A histidine on one of the target's helices sat in the middle of the binding site, where the nanobody's CDR1 and CDR2 loops met. The target was an HTH CENPB-type domain-containing protein from Glomeromycetes, possibly just one domain of it. All structures and binding outcomes described here were computed, and none was measured.

Target sequence: MSTNIISESKRIIPEIKTLLECMFHTGIANPRQKMSAQEMREELLLRESRGEINIDDIPKESTIANWITTFSRKWKQSMALRNIEEAEKE

Starting nanobody: QVQLVESGGGLVQPGGSLRLSCAASRSLFDFIMVGWYRQAPGKERESVASHFIDGFIDYADSVKGRFTISRDNAKNTVYLQMNSLKPEDTAVYYCTTADLKTRRLSWGQGTQVTVSS

Predicted structure:
């Protein structure tokens, strides 16, 4: 019956987390390339079709959207301190 | 293609410090992310510290406050200062980059860090 399947399906595995962070920061570096949760998931599916990642590791679109919201707040907090420090260079 | 050469690993006592270096063969501005991963025997590879091109830095919770990533853009070199080392930090540490355009990850060969009395 039950293998001890870990029910922590909410966890985004490290490789996927790194890809999501890179996709997020692509949009910071170039706003014209900002990616929605849907677009991020489509990129993951493309990588899966090339055998680079496993389909079972690809989060649902809603999970990615929630991750973007949480990560964006973390990013804004961090960059507020950095922007104060870097203001004179702009 | 980028070449990444790590150095600075070794054997150190608990509570000790090490500084890892990673020399890249290209400008660090060619990457959306430069960072450090580690892999202990029998464990998944995990992100330790990531420095993004916009200046954002993300640390694993387990190293926050003890490890510091930095970069020297003129030397194309990324550093990881590791303080208050614990046996749990024992792993092979890999320098990692993500290409600015493709986000493709590149990896160095790794440098062994062993924390043991």
């Amino acid at each position: 019956m039950s293998t001890n399947i870990i029910s922590e399906s909410k966890r985004i595995i490290p490789e996927i987390k790194t890809l999501l962070e890179c996709m997020f920061h692509t949009g910071i570096a170039n706003p014209r390339q900002k990616m929605s949760a849907q677009e991020m998931r489509e990129e993951l599916l493309l990588r899966e079709s090339r055998g680079e990642i496993n389909i079972d590791d690809i989060p649902k679109e809603s999970t990615i959207a929630n991750w973007i919201t949480t990560f964006s707040r973390k990013w804004k907090q961090s960059m507020a301190l950095r922007n104060i420090e870097e203001a004179e260079k702009e | 293609q980028v070449q990444l050469v790590e150095s600075g690993g070794g054997l150190v006592q608990p509570g000790g410090s090490l500084r890892l270096s990673c020399a890249a063969s290209r400008s660090l501005f060619d990457f959306i992310m430069v960072g450090w991963y580690r892999q202990a025997p029998g464990k998944e590879r995990e992100s330790v510290a990531s420095h993004f091109i916009d200046g954002f830095i993300d640390y694993a919770d387990s190293v926050k406050g003890r490890f510091t990533i930095s970069r020297d853009n003129a030397k194309n070199t990324v550093y990881l200062q590791m303080n208050s080392l614990k046996p749990e930090d024992t792993a092979v540490y890999y320098c990692t980059t993500a290409d600015l355009k493709t986000r493709r990850l590149s990896w160095g060969q790794g440098t062994q860090v062993t924390v043991s009395s």

That histidine, His25, was ringed by the binder's Ile32, Phe52, Asp54 and Phe56, while CDR3 reached toward the target's Met23 and Arg47. In each round a script made replacements in the parent, the best design up to that point.

Round 1 put lysine in place of Phe56, a CDR2 residue nestled among the target's His25, Phe71, Lys74, Trp75 and Ser78. This was predicted to weaken binding greatly, and the parent stayed. The variant could not be placed reliably on the target, probably because a flexible, charged chain suited neither the aromatic pocket nor the lysine at its rim.

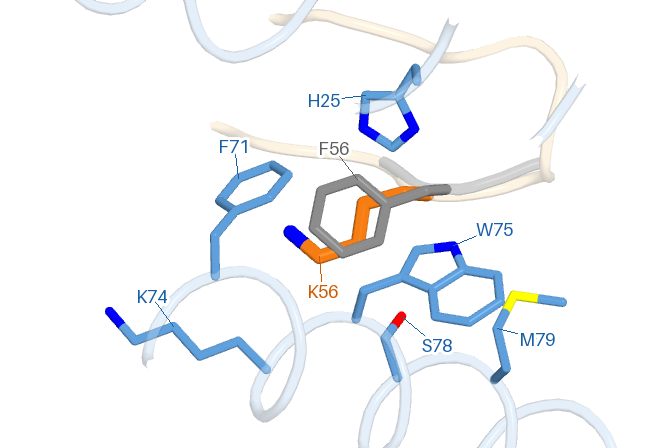
Lysine (new, orange) in place of Phe56 (old, gray), with target residues including His25, Phe71 and Trp75 in blue. These views use one predicted model apiece and draw its polar contacts as dashes; the text follows the consensus of the predictions, so the two can differ.

Round 2 tried serine in place of Asp58 in CDR2, which formed salt bridges with the target's Lys17 and Lys74 but lay near its Glu21. Predicted binding hardly moved, so aspartate remained. Serine only grazed Lys17 and Glu21, and the lost attraction may have been offset by relief from repulsion.

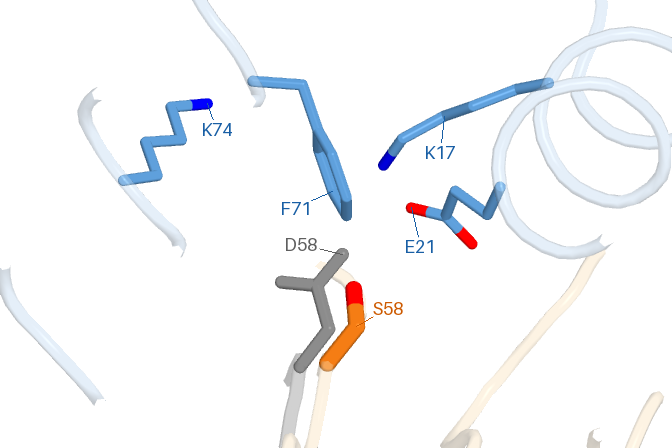
Serine in place of Asp58, near the target's Lys17, Glu21 and Lys74.

Round 3 combined serine in place of Ile32, which rested on the target's Cys22 and His25, with leucine in place of Phe56 in the aromatic pocket. The pair was predicted to weaken binding and was dropped. No dependable bound structure emerged. Both replacements removed nonpolar surface, and either could have been responsible.

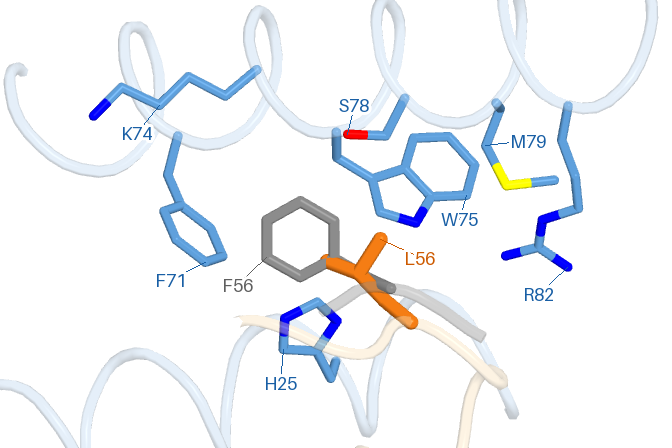
Leucine in place of Phe56, among the target's His25, Phe71 and Trp75.

In round 4, leucine stood in place of Phe52, whose ring lay across the target's Glu21, Cys22 and His25. A large weakening of binding was predicted, and the parent was retained. The binder's position became uncertain. Although leucine is also hydrophobic, its branched shape may have been a poor substitute for a flat ring against the histidine.

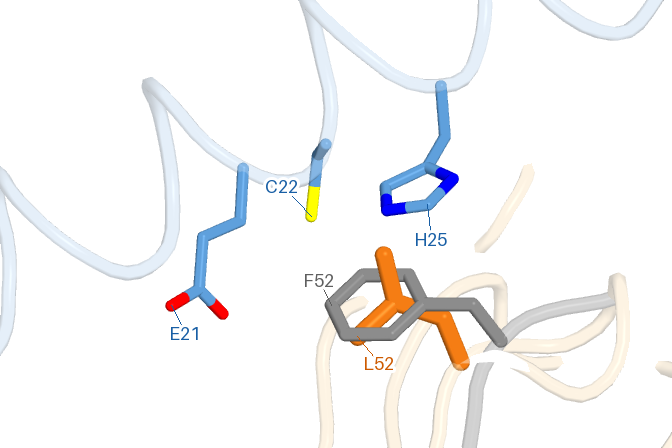
Leucine in place of Phe52, beside the target's Glu21, Cys22 and His25.

Round 5 introduced tyrosine in place of Arg104, a CDR3 residue with no lasting hold on the target. The replacement was predicted to strengthen binding, and this design became the parent. Tyrosine leaned on the target's Arg47 and Glu52 and hydrogen-bonded to Arg50 and Glu52. A neutral ring with a hydroxyl probably suited this arginine-rich patch better than another positive charge.

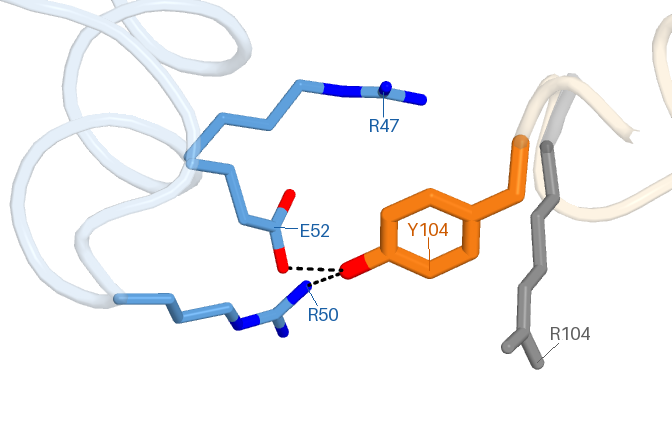
Tyrosine in place of Arg104, with the target's Arg47, Arg50 and Glu52.

Round 6 placed serine in place of Phe52, the CDR2 ring over the target's Glu21, Cys22 and His25. Binding was predicted to weaken, so phenylalanine stayed. Serine touched His25 and hydrogen-bonded to it, but no longer covered the other two residues. That polar contact seemingly repaid only part of the lost packing.

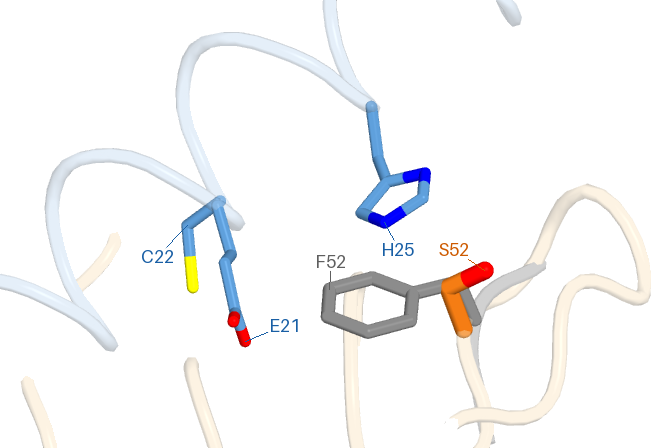
Serine in place of Phe52, facing the target's Glu21, Cys22 and His25.

Round 7 used glycine in place of Tyr104, which engaged the target's Arg47, Arg50 and Glu52. This was predicted to weaken binding sharply and was discarded. Glycine made no consistent contact. The missing side chain was the simplest explanation, though a floppier CDR3 may have added to the cost.

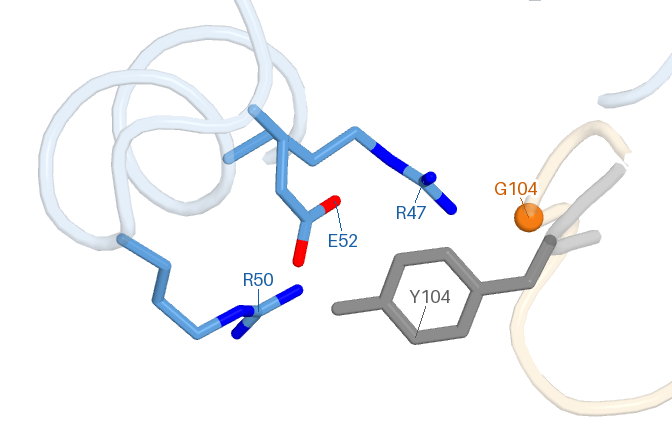
Glycine in place of Tyr104, near the target's Arg47, Arg50 and Glu52.

Round 8 set lysine in place of Phe52, against the target's Glu21, Cys22 and His25. The prediction was for weaker binding, and the parent stood. Lysine lay along Glu21 and His25 and formed a salt bridge with the glutamate, but lost Cys22. Even a complementary charge apparently fell short of the ring.

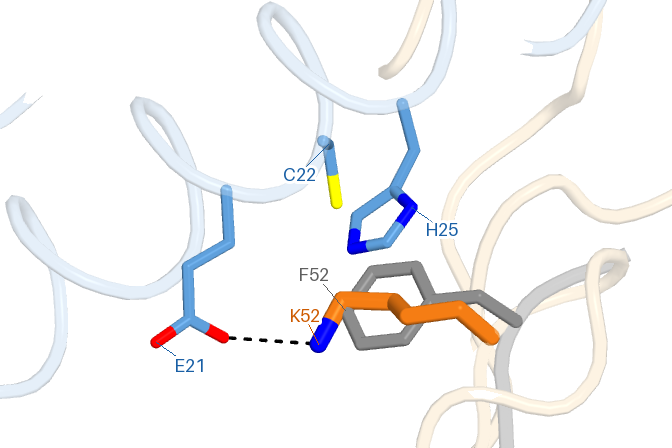
Lysine in place of Phe52, alongside the target's Glu21, Cys22 and His25.

Round 9 tested tryptophan in place of Phe56, which in this parent touched the target's Met79 as well as the aromatic pocket. Binding was predicted to stay about the same, and phenylalanine was kept. Tryptophan held the same contacts apart from Met79, while the binder's Asp58 lost its salt bridge to the target's Lys74. The pocket seemed to accept a larger ring without rewarding it.

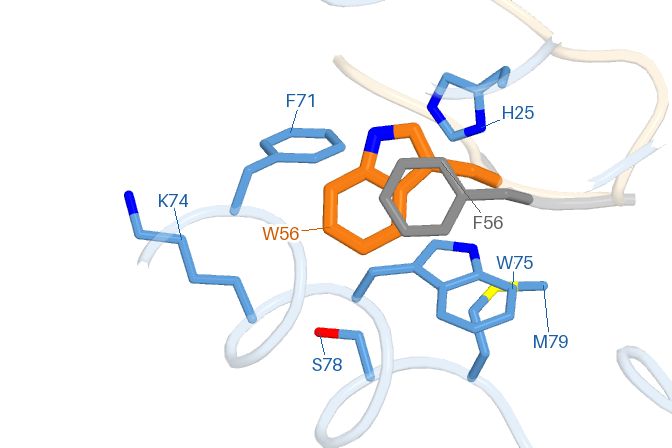
Tryptophan in place of Phe56, amid the target's His25, Phe71, Lys74 and Trp75.

Round 10 put serine in place of Gly55, whose backbone in CDR2 hydrogen-bonded to the target's Arg82. Predicted binding was essentially unchanged, and the replacement was not adopted. The bond persisted and nothing was added, presumably because serine was too short to reach another partner.

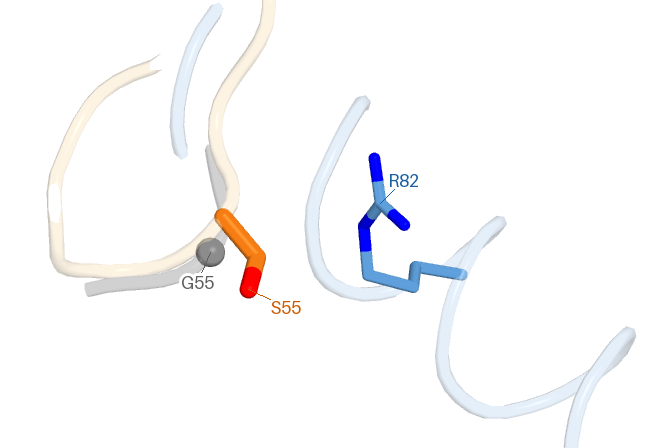
Serine in place of Gly55, next to the target's Arg82.

Round 11 paired arginine in place of Gly55, beside the target's Arg82, with phenylalanine in place of Arg103 in CDR3. Arg103 had rested on the target's Cys22 and Met23 and hydrogen-bonded to Thr26, close to the like charge of Arg47. Together the replacements were predicted to strengthen binding greatly, and both entered the parent.

Arg55 kept the backbone bond and, despite bringing its charge near Arg82, reached along the target's helix to touch Met79, hydrogen-bond to Asn83 and form a salt bridge with Glu86. Phe103 covered the target's Leu19, Cys22 and Met23, a nonpolar patch that plausibly preferred an uncharged ring. The gain could not be divided between the two.

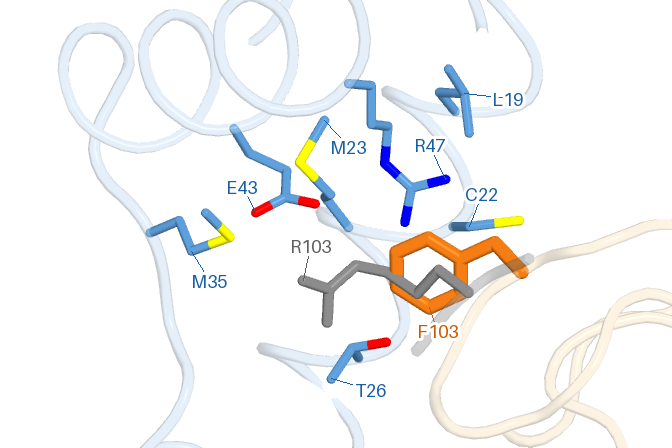
Phenylalanine in place of Arg103, with the target's Leu19, Cys22, Met23, Thr26 and Arg47.

Round 12 brought glutamine in place of His51, which only brushed the target's Arg82, and isoleucine in place of Phe56 in the aromatic pocket. Much weaker binding was predicted, and neither was kept. No trustworthy complex was obtained. Losing the ring was a likely cause, though His51 might also have helped shape CDR2.

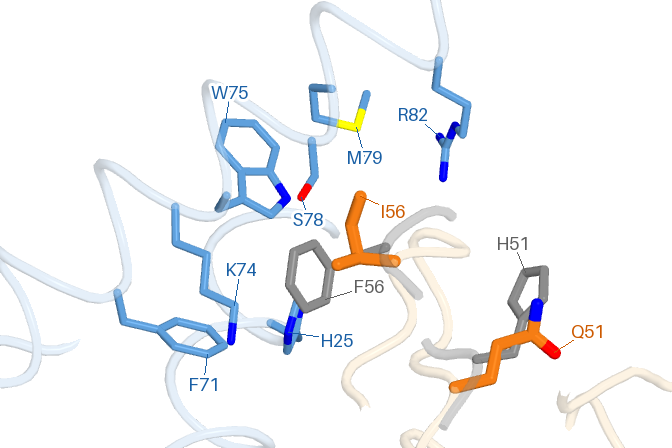
Glutamine in place of His51 and isoleucine in place of Phe56, near the target's His25, Trp75 and Arg82.

Round 13 had methionine in place of Phe52, then touching the target's Glu21 and His25, along with isoleucine in place of Phe56, another partner of His25. The combination was predicted to weaken binding severely and was set aside. The binder found no well-defined position, again suggesting that hydrophobicity alone could not stand in for these rings.

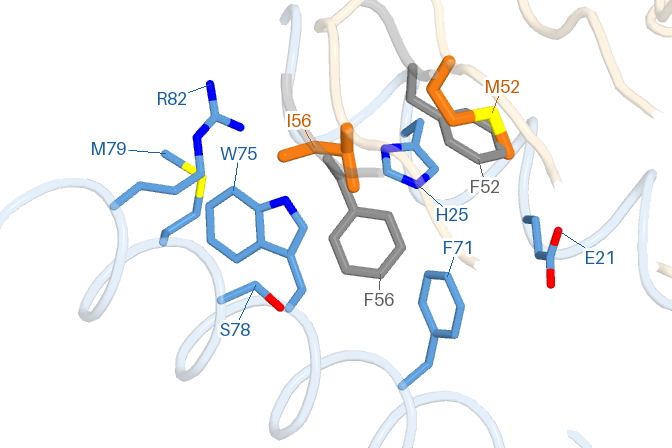
Methionine in place of Phe52 and isoleucine in place of Phe56, with the target's Glu21, His25 and Trp75.

Round 14 joined glutamate in place of Asp54 with proline in place of Leu100 in CDR3. Asp54 hydrogen-bonded to the target's His25 and Trp75 and touched Ile28, whereas Leu100 scarcely reached Thr26. Binding was predicted to weaken greatly, leaving the parent unchanged. Glutamate kept His25 and Ile28 but lost the bond to Trp75, and the binder's Arg55, Phe56 and Ile57 each lost some packing. The longer acid may have displaced CDR2, or proline may have strained CDR3.

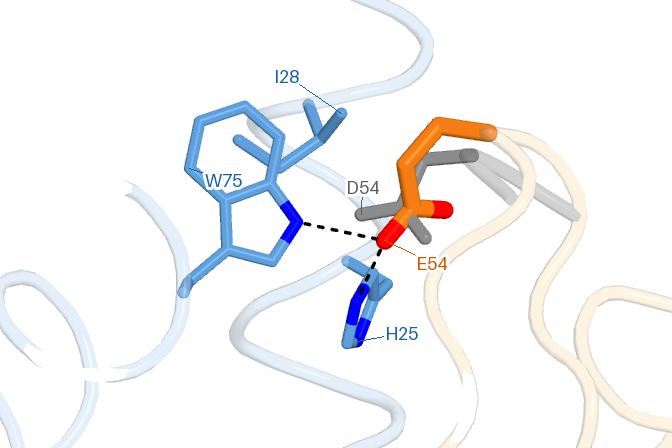
Glutamate in place of Asp54, beside the target's His25, Ile28 and Trp75.

Round 15 tried tyrosine in place of Arg55, which spanned the target's Met79, Arg82, Asn83 and Glu86. This was predicted to weaken binding, so arginine stayed. Tyrosine merely lay against Arg82, without the hydrogen bonds or salt bridge. Those polar contacts therefore seemed to have value of their own.

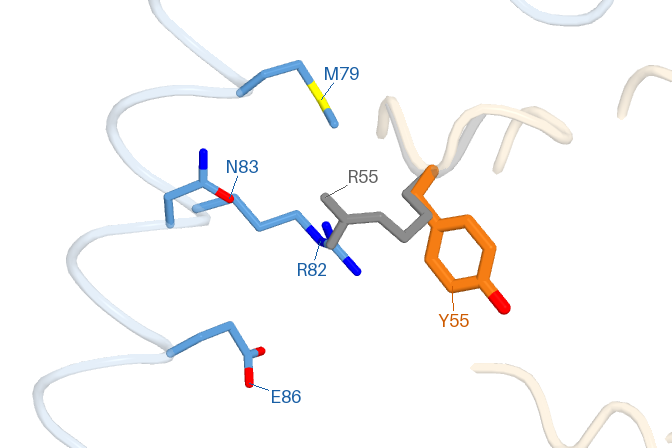
Tyrosine in place of Arg55, along the target's Met79, Arg82, Asn83 and Glu86.

In round 16, phenylalanine went in place of Ile53, a CDR2 residue in faint contact with the target's Ala29. Predicted binding weakened steeply, and the parent remained. The ring pressed on the target's His25 and Ala29, and some contacts appeared elsewhere, but the binder's Asp54, Phe56 and Phe103 lost packing on His25, Lys74 and Leu19, respectively. The added bulk may have tilted the binder out of a better fit.

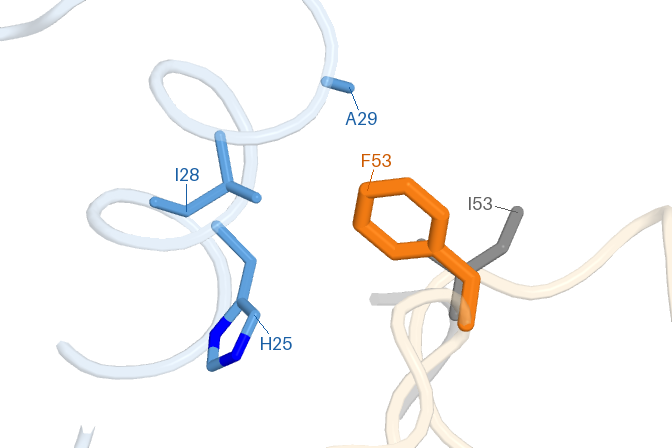
Phenylalanine in place of Ile53, near the target's His25, Ile28 and Ala29.

Round 17 combined leucine in place of Phe56, in the aromatic pocket, with isoleucine in place of Ala98, a CDR3 residue that skimmed the target's Cys22. The pair was predicted to weaken binding heavily and was dropped. With no reliable structure to inspect, both the missing ring and crowding near Cys22 remained possible causes.

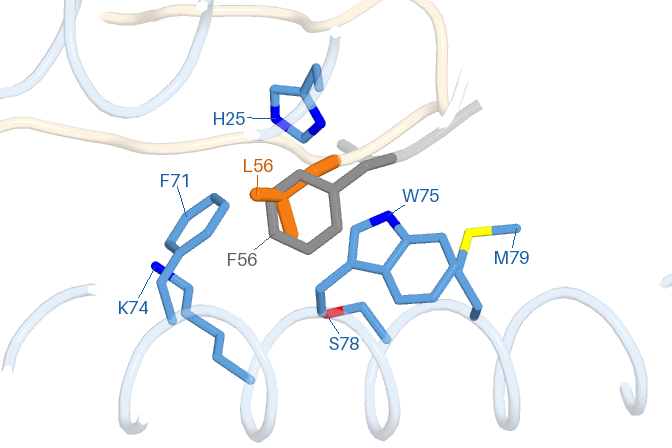
Leucine in place of Phe56, surrounded by the target's His25, Phe71, Trp75 and Ser78.

Round 18 put leucine in place of Phe52, over the target's Glu21 and His25, and valine in place of Ile57, which leaned on its Arg82. Far weaker binding was predicted, and neither was carried forward. The bound arrangement was unresolved. Leucine alone had done the same in an earlier parent, making it the likelier cause.

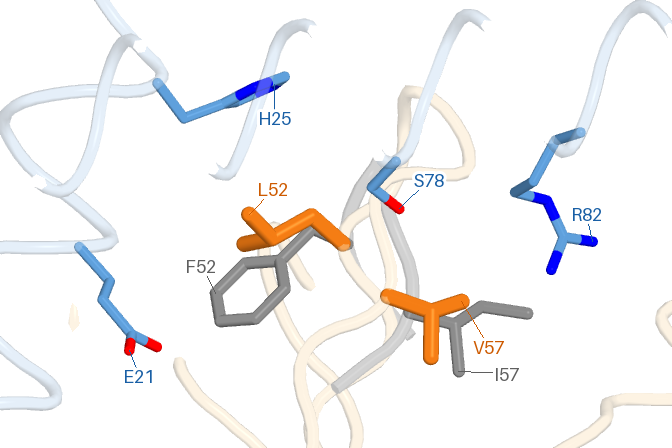
Leucine in place of Phe52 and valine in place of Ile57, with the target's Glu21, His25 and Arg82.

Round 19 introduced valine in place of Ile32, the CDR1 residue then touching the target's Cys22, His25 and Thr26. This was predicted to strengthen binding, and it was kept. Valine held Cys22 and His25 and gave up Thr26. The contacts did not explain the gain, although a smaller side chain may have fitted more easily.

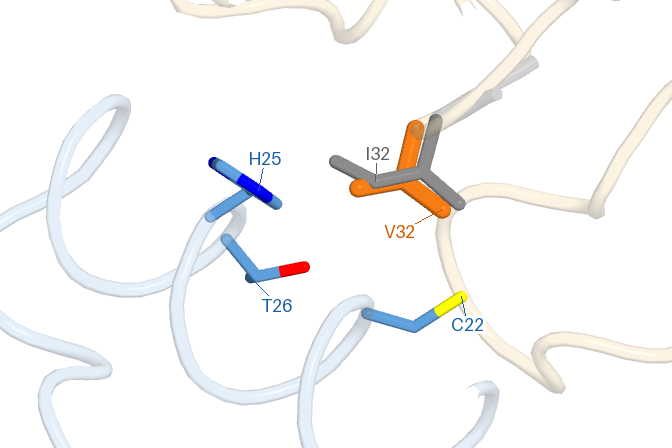
Valine in place of Ile32, against the target's Cys22, His25 and Thr26.

The best design overall thus carried valine in place of Ile32, arginine in place of Gly55, phenylalanine in place of Arg103 and tyrosine in place of Arg104. Its interface was modelled with confidence, and it was predicted to bind far more strongly than the starting nanobody.

Final nanobody: QVQLVESGGGLVQPGGSLRLSCAASRSLFDFVMVGWYRQAPGKERESVASHFIDRFIDYADSVKGRFTISRDNAKNTVYLQMNSLKPEDTAVYYCTTADLKTFYLSWGQGTQVTVSS

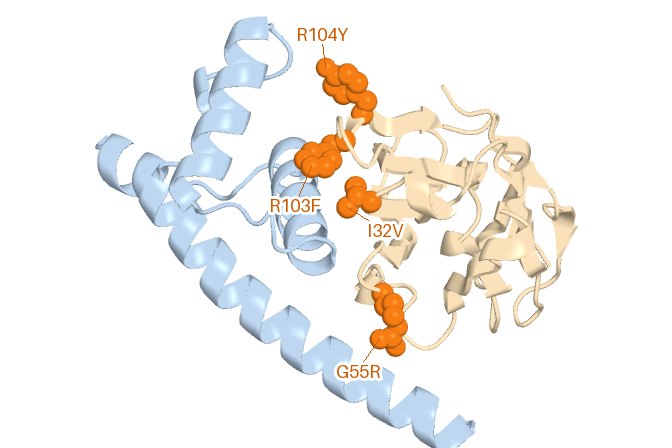
The final complex, with the target in pale blue, the binder in pale orange and the side chains that differ from the start as orange spheres.

Taken together, the predictions favored a binder that surrounded the target's His25 with CDR2. Binder position 52 did best with phenylalanine, and position 56 with phenylalanine or tryptophan in the pocket by the target's Phe71 and Trp75. Between them, the binder's Asp54 linked His25 and Trp75 through hydrogen bonds, although it was never replaced alone. In CDR1, valine was preferred to isoleucine at position 32.

Around that core, the predictions favored tyrosine at binder position 104, facing the charged patch around the target's Glu52. They also favored the pairing of arginine at 55, long enough to reach the target's Asn83 and Glu86, with phenylalanine at 103 on its Leu19, Cys22 and Met23. The charge at binder position 58 appeared dispensable. They disfavored nonaromatic side chains at 52 or 56, a bulky ring at 53, tyrosine instead of arginine at 55, glycine at 104, and glutamate at 54 combined with proline at 100.